# Reading a minibinder interface on O-acetyl-ADP-ribose deacetylase

The binder covers a mixed surface on a bacterial O-acetyl-ADP-ribose deacetylase. A helix carrying an aspartate ends in a glycine-proline loop, while other loops present a phenylalanine and a leucine. A 64-residue minibinder meets this surface with two helices.

Target sequence: MGSREKIEIVKGDITEMEVDAIVNAANTSLFLGSGVAGAIRKKGGDVIQAECDKLGPVPLGEAVVTGAGNLKAKYVIHAAGMHLGGSVSEDSLRKATKNSLLRAEEKGVKTIAFPAIGTGIGGFPVERCAEVMIDTVLEHLDGESSIEKVYFVLFDDAAFSVFKRYLDQKK

Starting binder: PASPYFYKVLRDLMERYTAKGKEGLRDLVEILKRFVEVYKNMEEKKELVEYIKKHIEYFEKQLQ

Predicted structure:
């Protein structure tokens, strides 16, 4: 199976995904306040925040792993692409995406789900987000990897269409 | 400018950890010290660092 064939664009709620790991659009403080992070805390429980308290703060672009509490996933991978209240850059997004994949490999994760990192209040362009994240995932999967399936789980139609269109352009 | 988002983080930490008595308070102090270590080299966070340090001092006195 080629690298592109391992990627699937899904419209839905990432907190409902039954996968080995879901990725949180985290901040460097590892405070689960709103958006994807807020939903993870609400549905998965404060135990996830308590684990984050012991791990954080982390450097920009890092990723760290916690359990998933009451979520269906086995792990949450917190991709710290932004400072609290800030936004991602292309560089921090690329690093956070790559580090999430590395943390997944270390845990033996076979199925992983990503949100669109940084496109909420911070306003990072969704088209550029898709380009950076999908390219980073493809580069990783082209190397040695035990990951069998990567989902990009988008909440709204606009983001879904953007990610789907970019992935369809890849060979 | 000051980071209004961190006041929410501090409030959330205080609520969860002070409810656990003195053991929780020791954990809170250690968490806050890590925030100081990360933020101490960020010029725009100098006021926030001093604010956090005052809270650490206050909580350390409660532990004696």
């Amino acid at each position: 199976m080629g690298s592109r064939e391992k990627i699937e664009i899904v419209k839905g709620d990432i907190t409902e995904m039954e996968v080995d790991a879901i990725v949180n659009a985290a901040n460097t403080s590892l405070f689960l306040g709103s958006g994807v992070a807020g939903a993870i805390r609400k549905k998965g429980g404060d135990v996830i925040q308590a684990e984050c308290d012991k791990l954080g703060p982390v450097p920009l672009g890092e990723a760290v792993v916690t359990g998933a509490g009451n979520l269906k996933a086995k792990y949450v991978i917190h991709a710290a692409g932004m400072h609290l209240g800030g936004s991602v850059s292309e560089d921090s997004l690329r690093k956070a995406t790559k580090n999430s994949l590395l943390r997944a490999e270390e845990k033996g994760v076979k199925t992983i789900a990503f949100p669109a990192i940084g496109t909420g209040i911070g306003g990072f362009p969704v088209e550029r987000c898709a380009e950076v994240m999908i390219d980073t995932v493809l580069e990783h999967l082209d190397g040695e990897s035990s990951i069998e399936k990567v989902y990009f789980v988008l909440f709204d139609d606009a983001a879904f269409s953007v990610f789907k269109r970019y992935l369809d352009q890849k060979k | 400018p000051a980071s209004p988002y961190f006041y929410k983080v501090l409030r959330d930490l205080m609520e969860r950890y002070t409810a656990k008595g003195k053991e929780g308070l020791r954990d809170l102090v250690e968490i806050l010290k890590r925030f100081v270590e990360v933020y101490k080299n960020m010029e725009e966070k100098k006021e926030l660092v001093e604010y956090i340090k005052k809270h650490i001092e206050y909580f350390e006195k409660q532990l004696q």

All structures and binding effects described here come from computation, and none has been measured at the bench.

Binder helix 1 runs past target F31, L84 and D53, and helix 2 lies beside the target's stretch from D53 to P57. Each mutant is compared with the parent sequence, meaning the best design up to that point. Substitutions are always in the binder.

## 1. V9T/V38K

V9 in helix 1 rests against target F31, and V38 in helix 2 against target P57. Replacing both is predicted to impair binding, so the parent sequence stays.

The binder adopts a different pose, in which neither new residue keeps a steady contact. Polar side chains may suit these nonpolar rings less well, but the two effects cannot be separated.

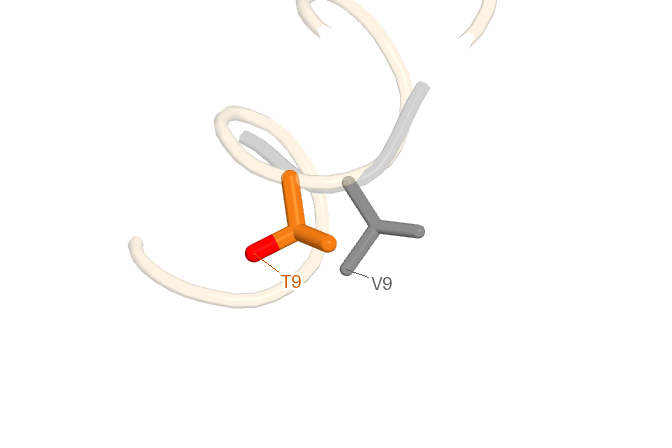
V9T, with the old binder overlaid on the new pose, the old side chain gray and the new one orange; target residues, blue in close-ups, are too distant to appear here. Only one of the repeated predictions is pictured each time, with dashes for its possible hydrogen bonds; the description keeps to bonds found in a majority of the models.

## 2. F35R

F35, in helix 2, lies against target S29 and P57. Arginine here is predicted to improve binding, and the mutant becomes the parent sequence.

R35 still touches target P57 and adds hydrogen bonds to the backbone of D53 and G56. Carbonyls exposed at a helix end are good partners for arginine, which probably explains the gain. Nearby, binder I31 now meets target K54, and binder R34 settles against G56 and trades its backbone bond to D53 for one to L55. Binder Y39 loses its hydrogen bond to target S29.

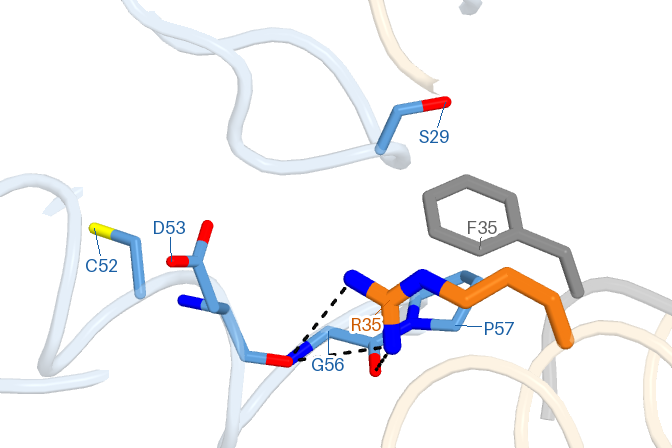
F35R with target S29, C52, D53, G56 and P57.

## 3. L13Y

L13, in helix 1, sits against target D53. Tyrosine is predicted to be severely damaging and is not kept.

The binder docks differently, leaving Y13 without a lasting contact. The ring may be too large for the space beside the aspartate.

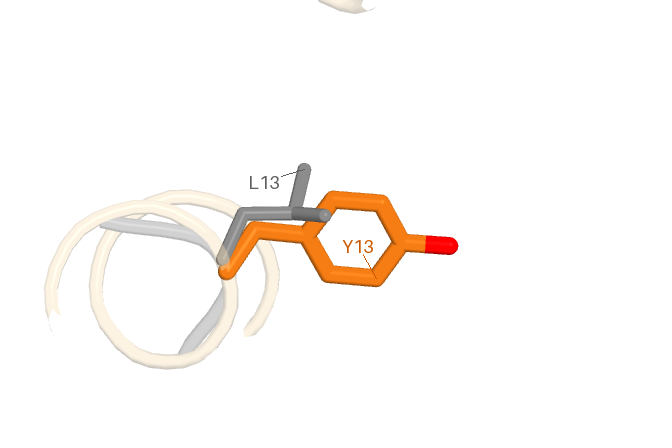
L13Y, with the old binder overlaid on the new pose and no target residue near enough to draw.

## 4. L13Y/R34W

This mutant changes L13, beside target D53, together with R34 in helix 2, which hydrogen-bonds to the target backbone at L55, G56 and P57. The pair is predicted to impair binding greatly and is discarded.

No reliable pose emerges. Tryptophan is unlikely to reproduce arginine's hydrogen bonds, but L13Y is already harmful alone, so the cost of R34W is unknown.

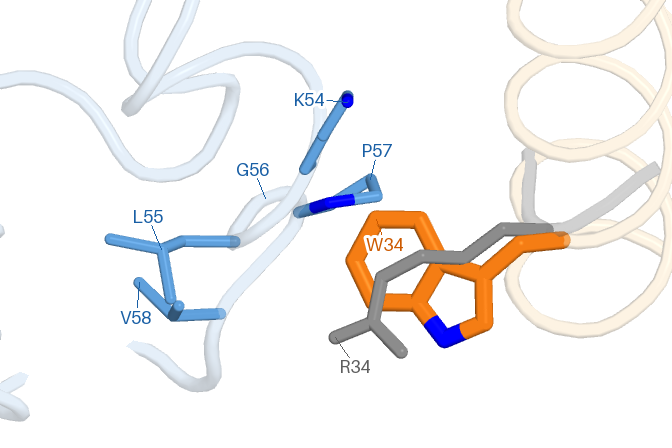
R34W superimposed on the earlier pose, with target K54, L55, G56, P57 and V58.

## 5. R35I

R35 bonds to the backbone of target D53 and G56 and leans on P57. With isoleucine, the predicted damage is large, and arginine stays.

The pose changes, and I35 finds no stable partner. A short, branched hydrocarbon offers no hydrogen bonds to the helix end, a likely reason for the loss.

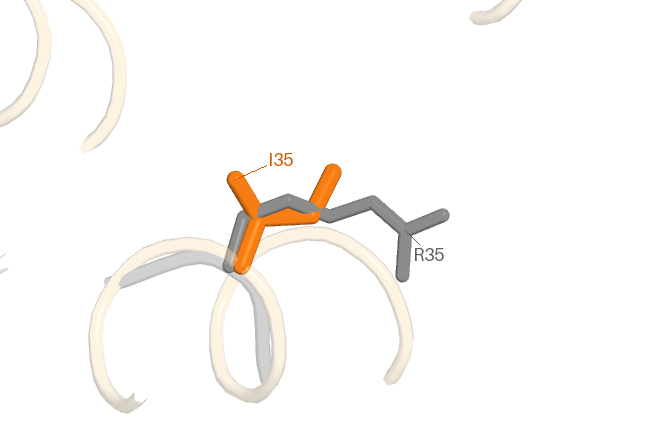
R35I, with the old binder overlaid on the new pose and no target residue within drawing range.

## 6. Y5E/K8A

Early in helix 1, Y5 contacts target L84 and G85, whereas K8 has no consistent contact. These substitutions are predicted to be advantageous together, and both join F35R in the parent sequence.

E5 touches only target L84, and A8 remains away from the target, so the contacts do not explain the gain. Altered charge or alanine's preference for helices might contribute, but neither substitution is tested alone.

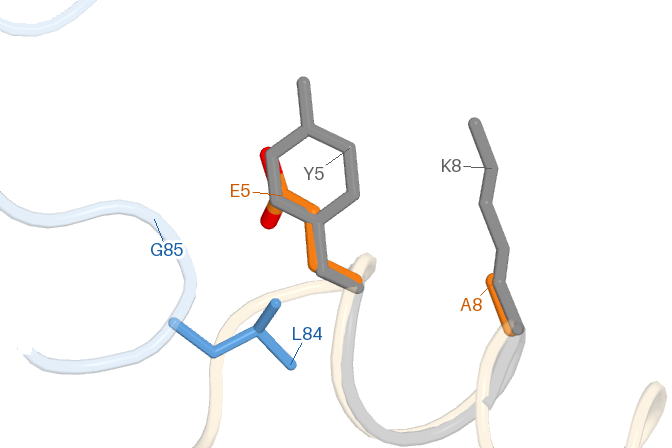
Y5E/K8A with target L84 and G85.

## 7. R35K

Lysine now replaces the arginine that bonds to the target backbone at D53 and G56. The substitution is predicted to impair binding sharply, leaving the parent sequence unchanged.

The binder sits differently, and K35 holds no steady contact. Positive charge alone seems insufficient. Arginine's longer reach and flat guanidinium group, which donates hydrogen bonds in several directions, probably matter.

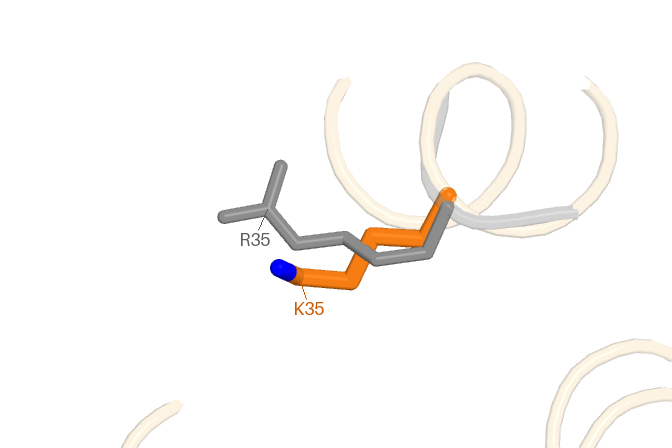
R35K, with the old binder placed on the new pose and no target residue close enough to show.

## 8. Y39V

In the parent sequence, Y39 of helix 2 lies against target P57. Valine is predicted to be highly damaging, so tyrosine is retained.

V39 makes no sustained contact, and binder R34 loses its packing against target G56 and its backbone bond to P57. The large ring may both cover the proline and keep helix 2 seated.

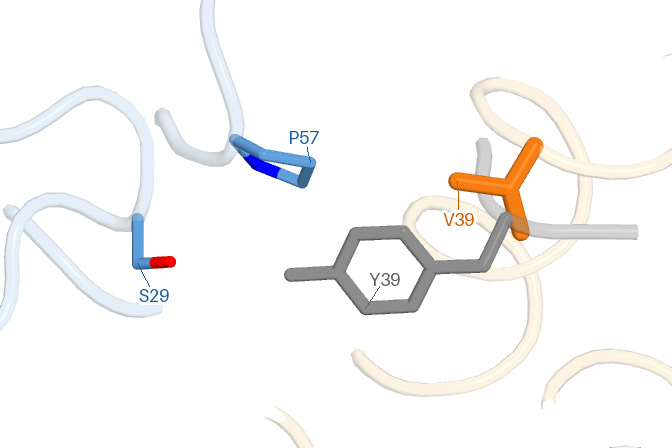
Y39V with target S29 and P57.

## 9. L13V/R34L

L13 touches target D53, while R34 engages the target backbone from L55 to P57. Shortening both is predicted to impair binding severely, and neither change is kept.

The binder cannot be placed with confidence. Leucine's side chain cannot donate hydrogen bonds, and valine may fall short of the aspartate. Either or both could be responsible.

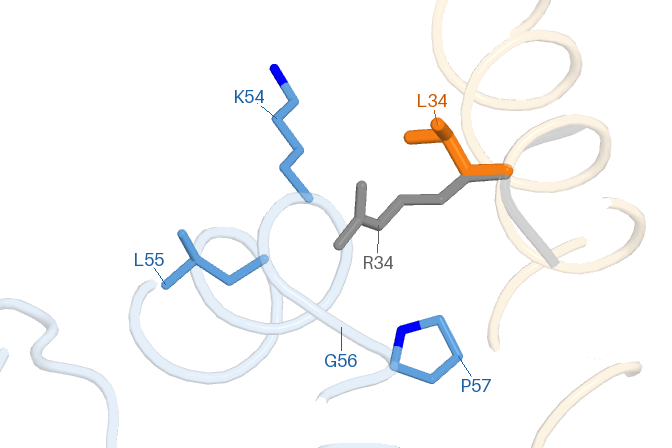
R34L superimposed on the earlier pose, with target K54, L55, G56 and P57.

## 10. F6Y

F6, in helix 1, contacts target L84. Adding a hydroxyl to its ring is predicted to improve binding, and F6Y enters the parent sequence.

Y6 keeps the same contact and shows no new hydrogen bond to the target, so the cause is unclear. A more polar ring may suit a partly exposed position.

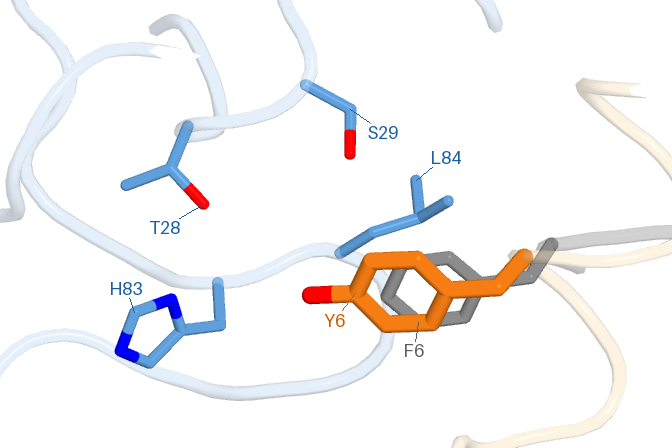
F6Y with target T28, S29, H83 and L84.

## 11. R16L

R16, in helix 1, forms a salt bridge with target D53 but also sits near the positive charge of target R41. Leucine is predicted to be very damaging and is dropped.

The binder moves to another pose, with no persistent contact from L16. The salt bridge apparently outweighs any repulsion between the arginines.

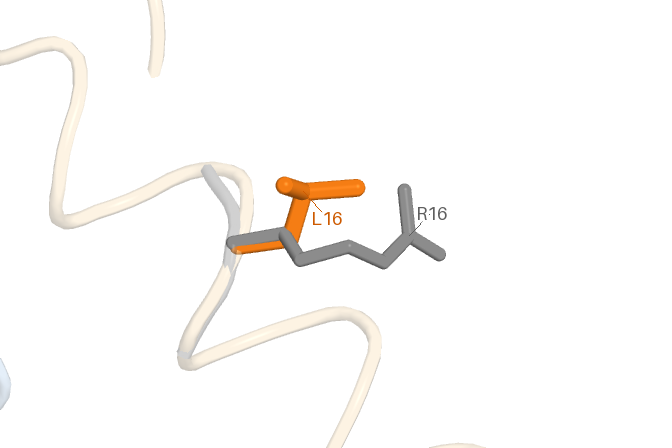
R16L, with the old binder overlaid on the new pose and the target too distant to draw.

## 12. V9E

V9 now touches both F31 and L84 of the target. Glutamate is predicted to impair binding heavily, so valine remains.

The pose shifts, and E9 has no steady partner. On helix 2, I31 leaves target K54, and R34 loses its bonds to the target backbone at L55 and G56. Burying a charge against nonpolar residues is costly, which may displace the whole binder.

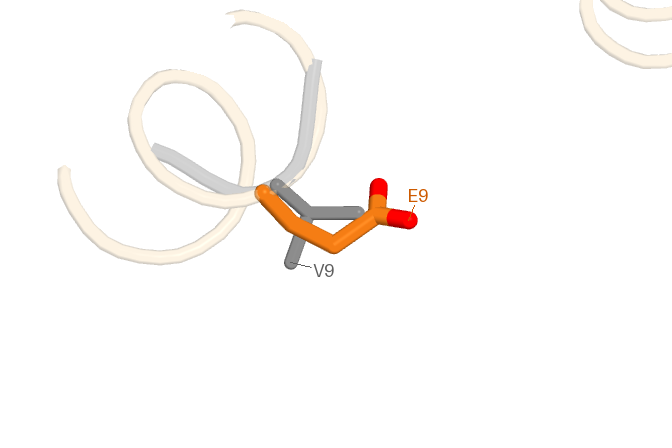
V9E, with the old binder placed on the new pose and no target residue in range.

## 13. L13F

Phenylalanine takes the place of the leucine beside target D53. This mutant is predicted to be strongly damaging and is set aside.

It yields no dependable pose. Since tyrosine also fares badly here, aromatic bulk is a likelier problem than the hydroxyl.

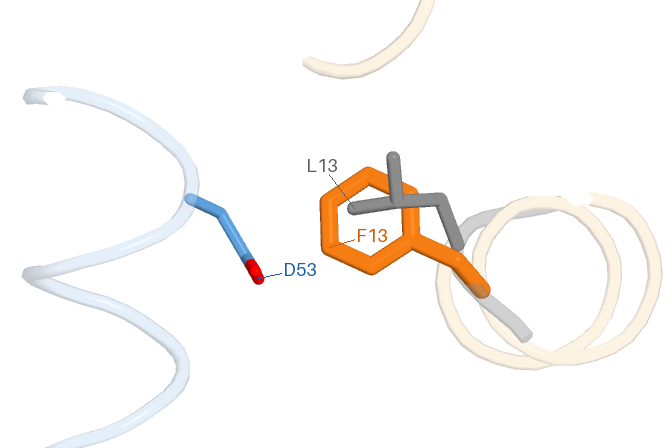
L13F superimposed on the earlier pose, with target D53.

## 14. Y17K

Y17, in helix 1, both lies against target D53 and hydrogen-bonds to it. A large impairment of binding is predicted for lysine, and the parent sequence stands.

The binder's placement becomes uncertain. Although lysine could in principle pair with aspartate, its flexible chain probably cannot replace a rigid ring that holds a hydroxyl in position.

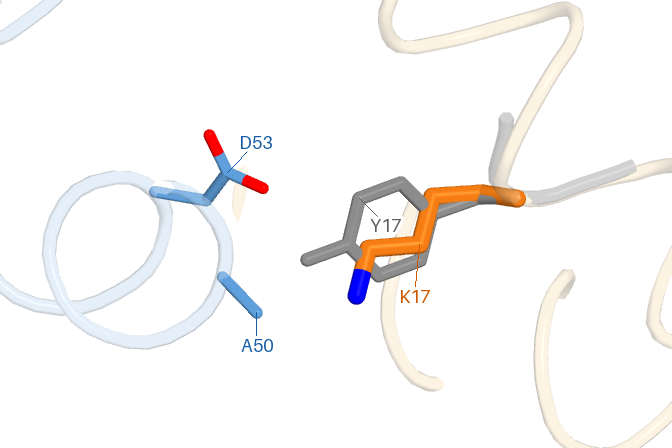
Y17K superimposed on the earlier pose, with target A50 and D53.

## 15. D27I

D27, in helix 2, only grazes target K54. Isoleucine is predicted to be tolerated, with essentially no change, and is not carried forward.

I27 is similarly peripheral, while binder I31 loses its contact with K54. The aspartate's charge therefore seems to contribute little.

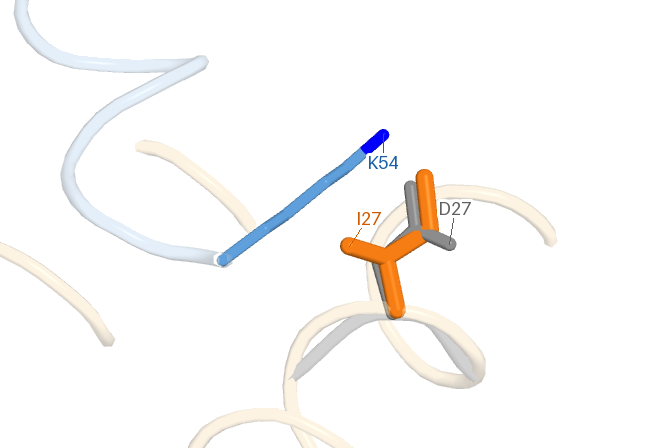
D27I with target K54.

## 16. R16Y

Here tyrosine replaces the arginine that pairs with target D53 near target R41. It is predicted to impair binding drastically, so R16 stays.

No convincing pose is found. As with leucine, losing the charge that complements the aspartate is the likely cause.

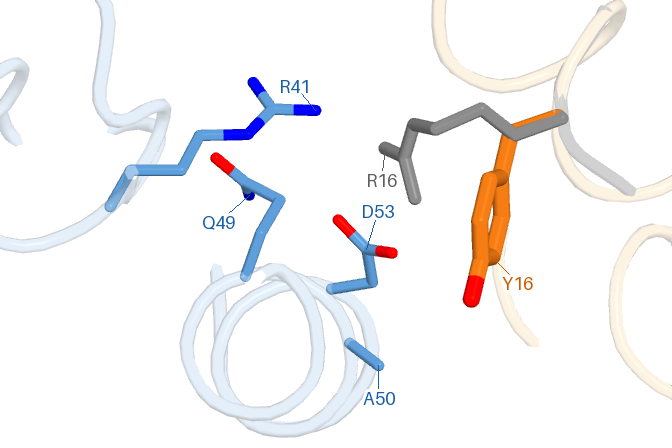
R16Y superimposed on the earlier pose, with target R41, Q49, A50 and D53.

## 17. V9N

The valine against target F31 and L84 becomes asparagine. The predicted effect on binding is about neutral, and the parent sequence keeps V9.

N9 retains the contact with F31 but not L84. Binder E5 gains a contact with target G85, and binder Y39 a hydrogen bond to target S29, while binder R34 loses its bond to the P57 backbone. These changes may offset one another. Unlike glutamate, a small neutral amide seems to fit here.

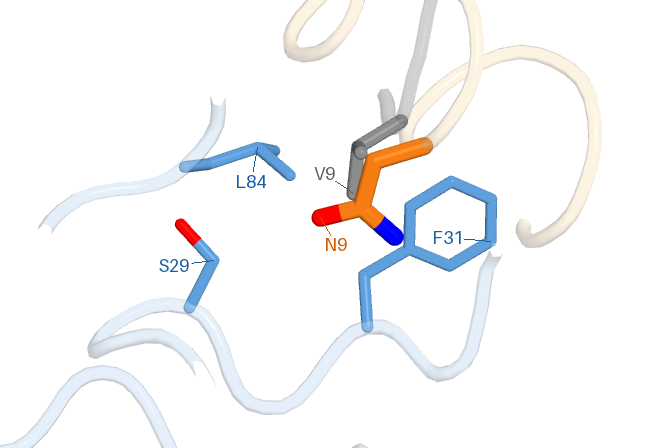
V9N with target S29, F31 and L84.

## What the target favors

The best design carries Y5E/F6Y/K8A/F35R. It is predicted to bind far better than the starting binder, with a confidently modelled interface.

Final binder: PASPEYYAVLRDLMERYTAKGKEGLRDLVEILKRRVEVYKNMEEKKELVEYIKKHIEYFEKQLQ

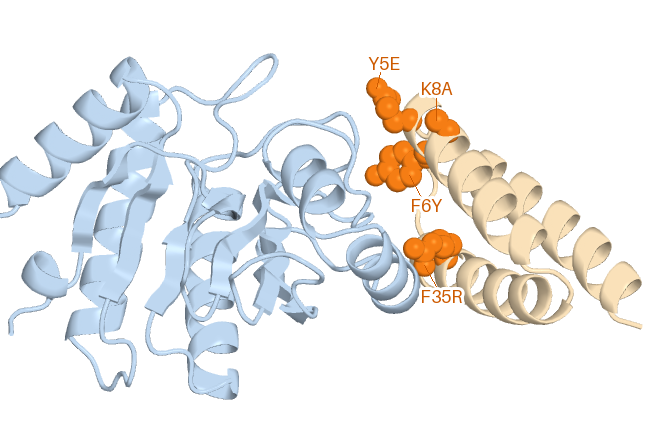
The final complex, with the target pale blue, the binder pale orange and the side chains that differ from the start as orange spheres.

The predictions favor a binder that surrounds target D53 from helix 1, using R16 for a salt bridge, Y17 for a hydrogen bond and L13 for a close aliphatic fit. On helix 2, they favor arginine at position 35 to engage the backbone where the target helix ends. Binder R34 makes similar bonds, although it is never changed alone. Target P57 is covered by binder V38 and Y39, with the large ring at 39 much preferred to valine.

Near target F31 and L84, binder position 9 does best with a compact, uncharged residue, either valine or asparagine. Tyrosine is favored at 6, and E5 with A8 as a pair, while position 27 appears permissive. The predictions argue against glutamate at 9, aromatic rings at 13, uncharged replacements at 16, lysine at 17, and either isoleucine or lysine at 35.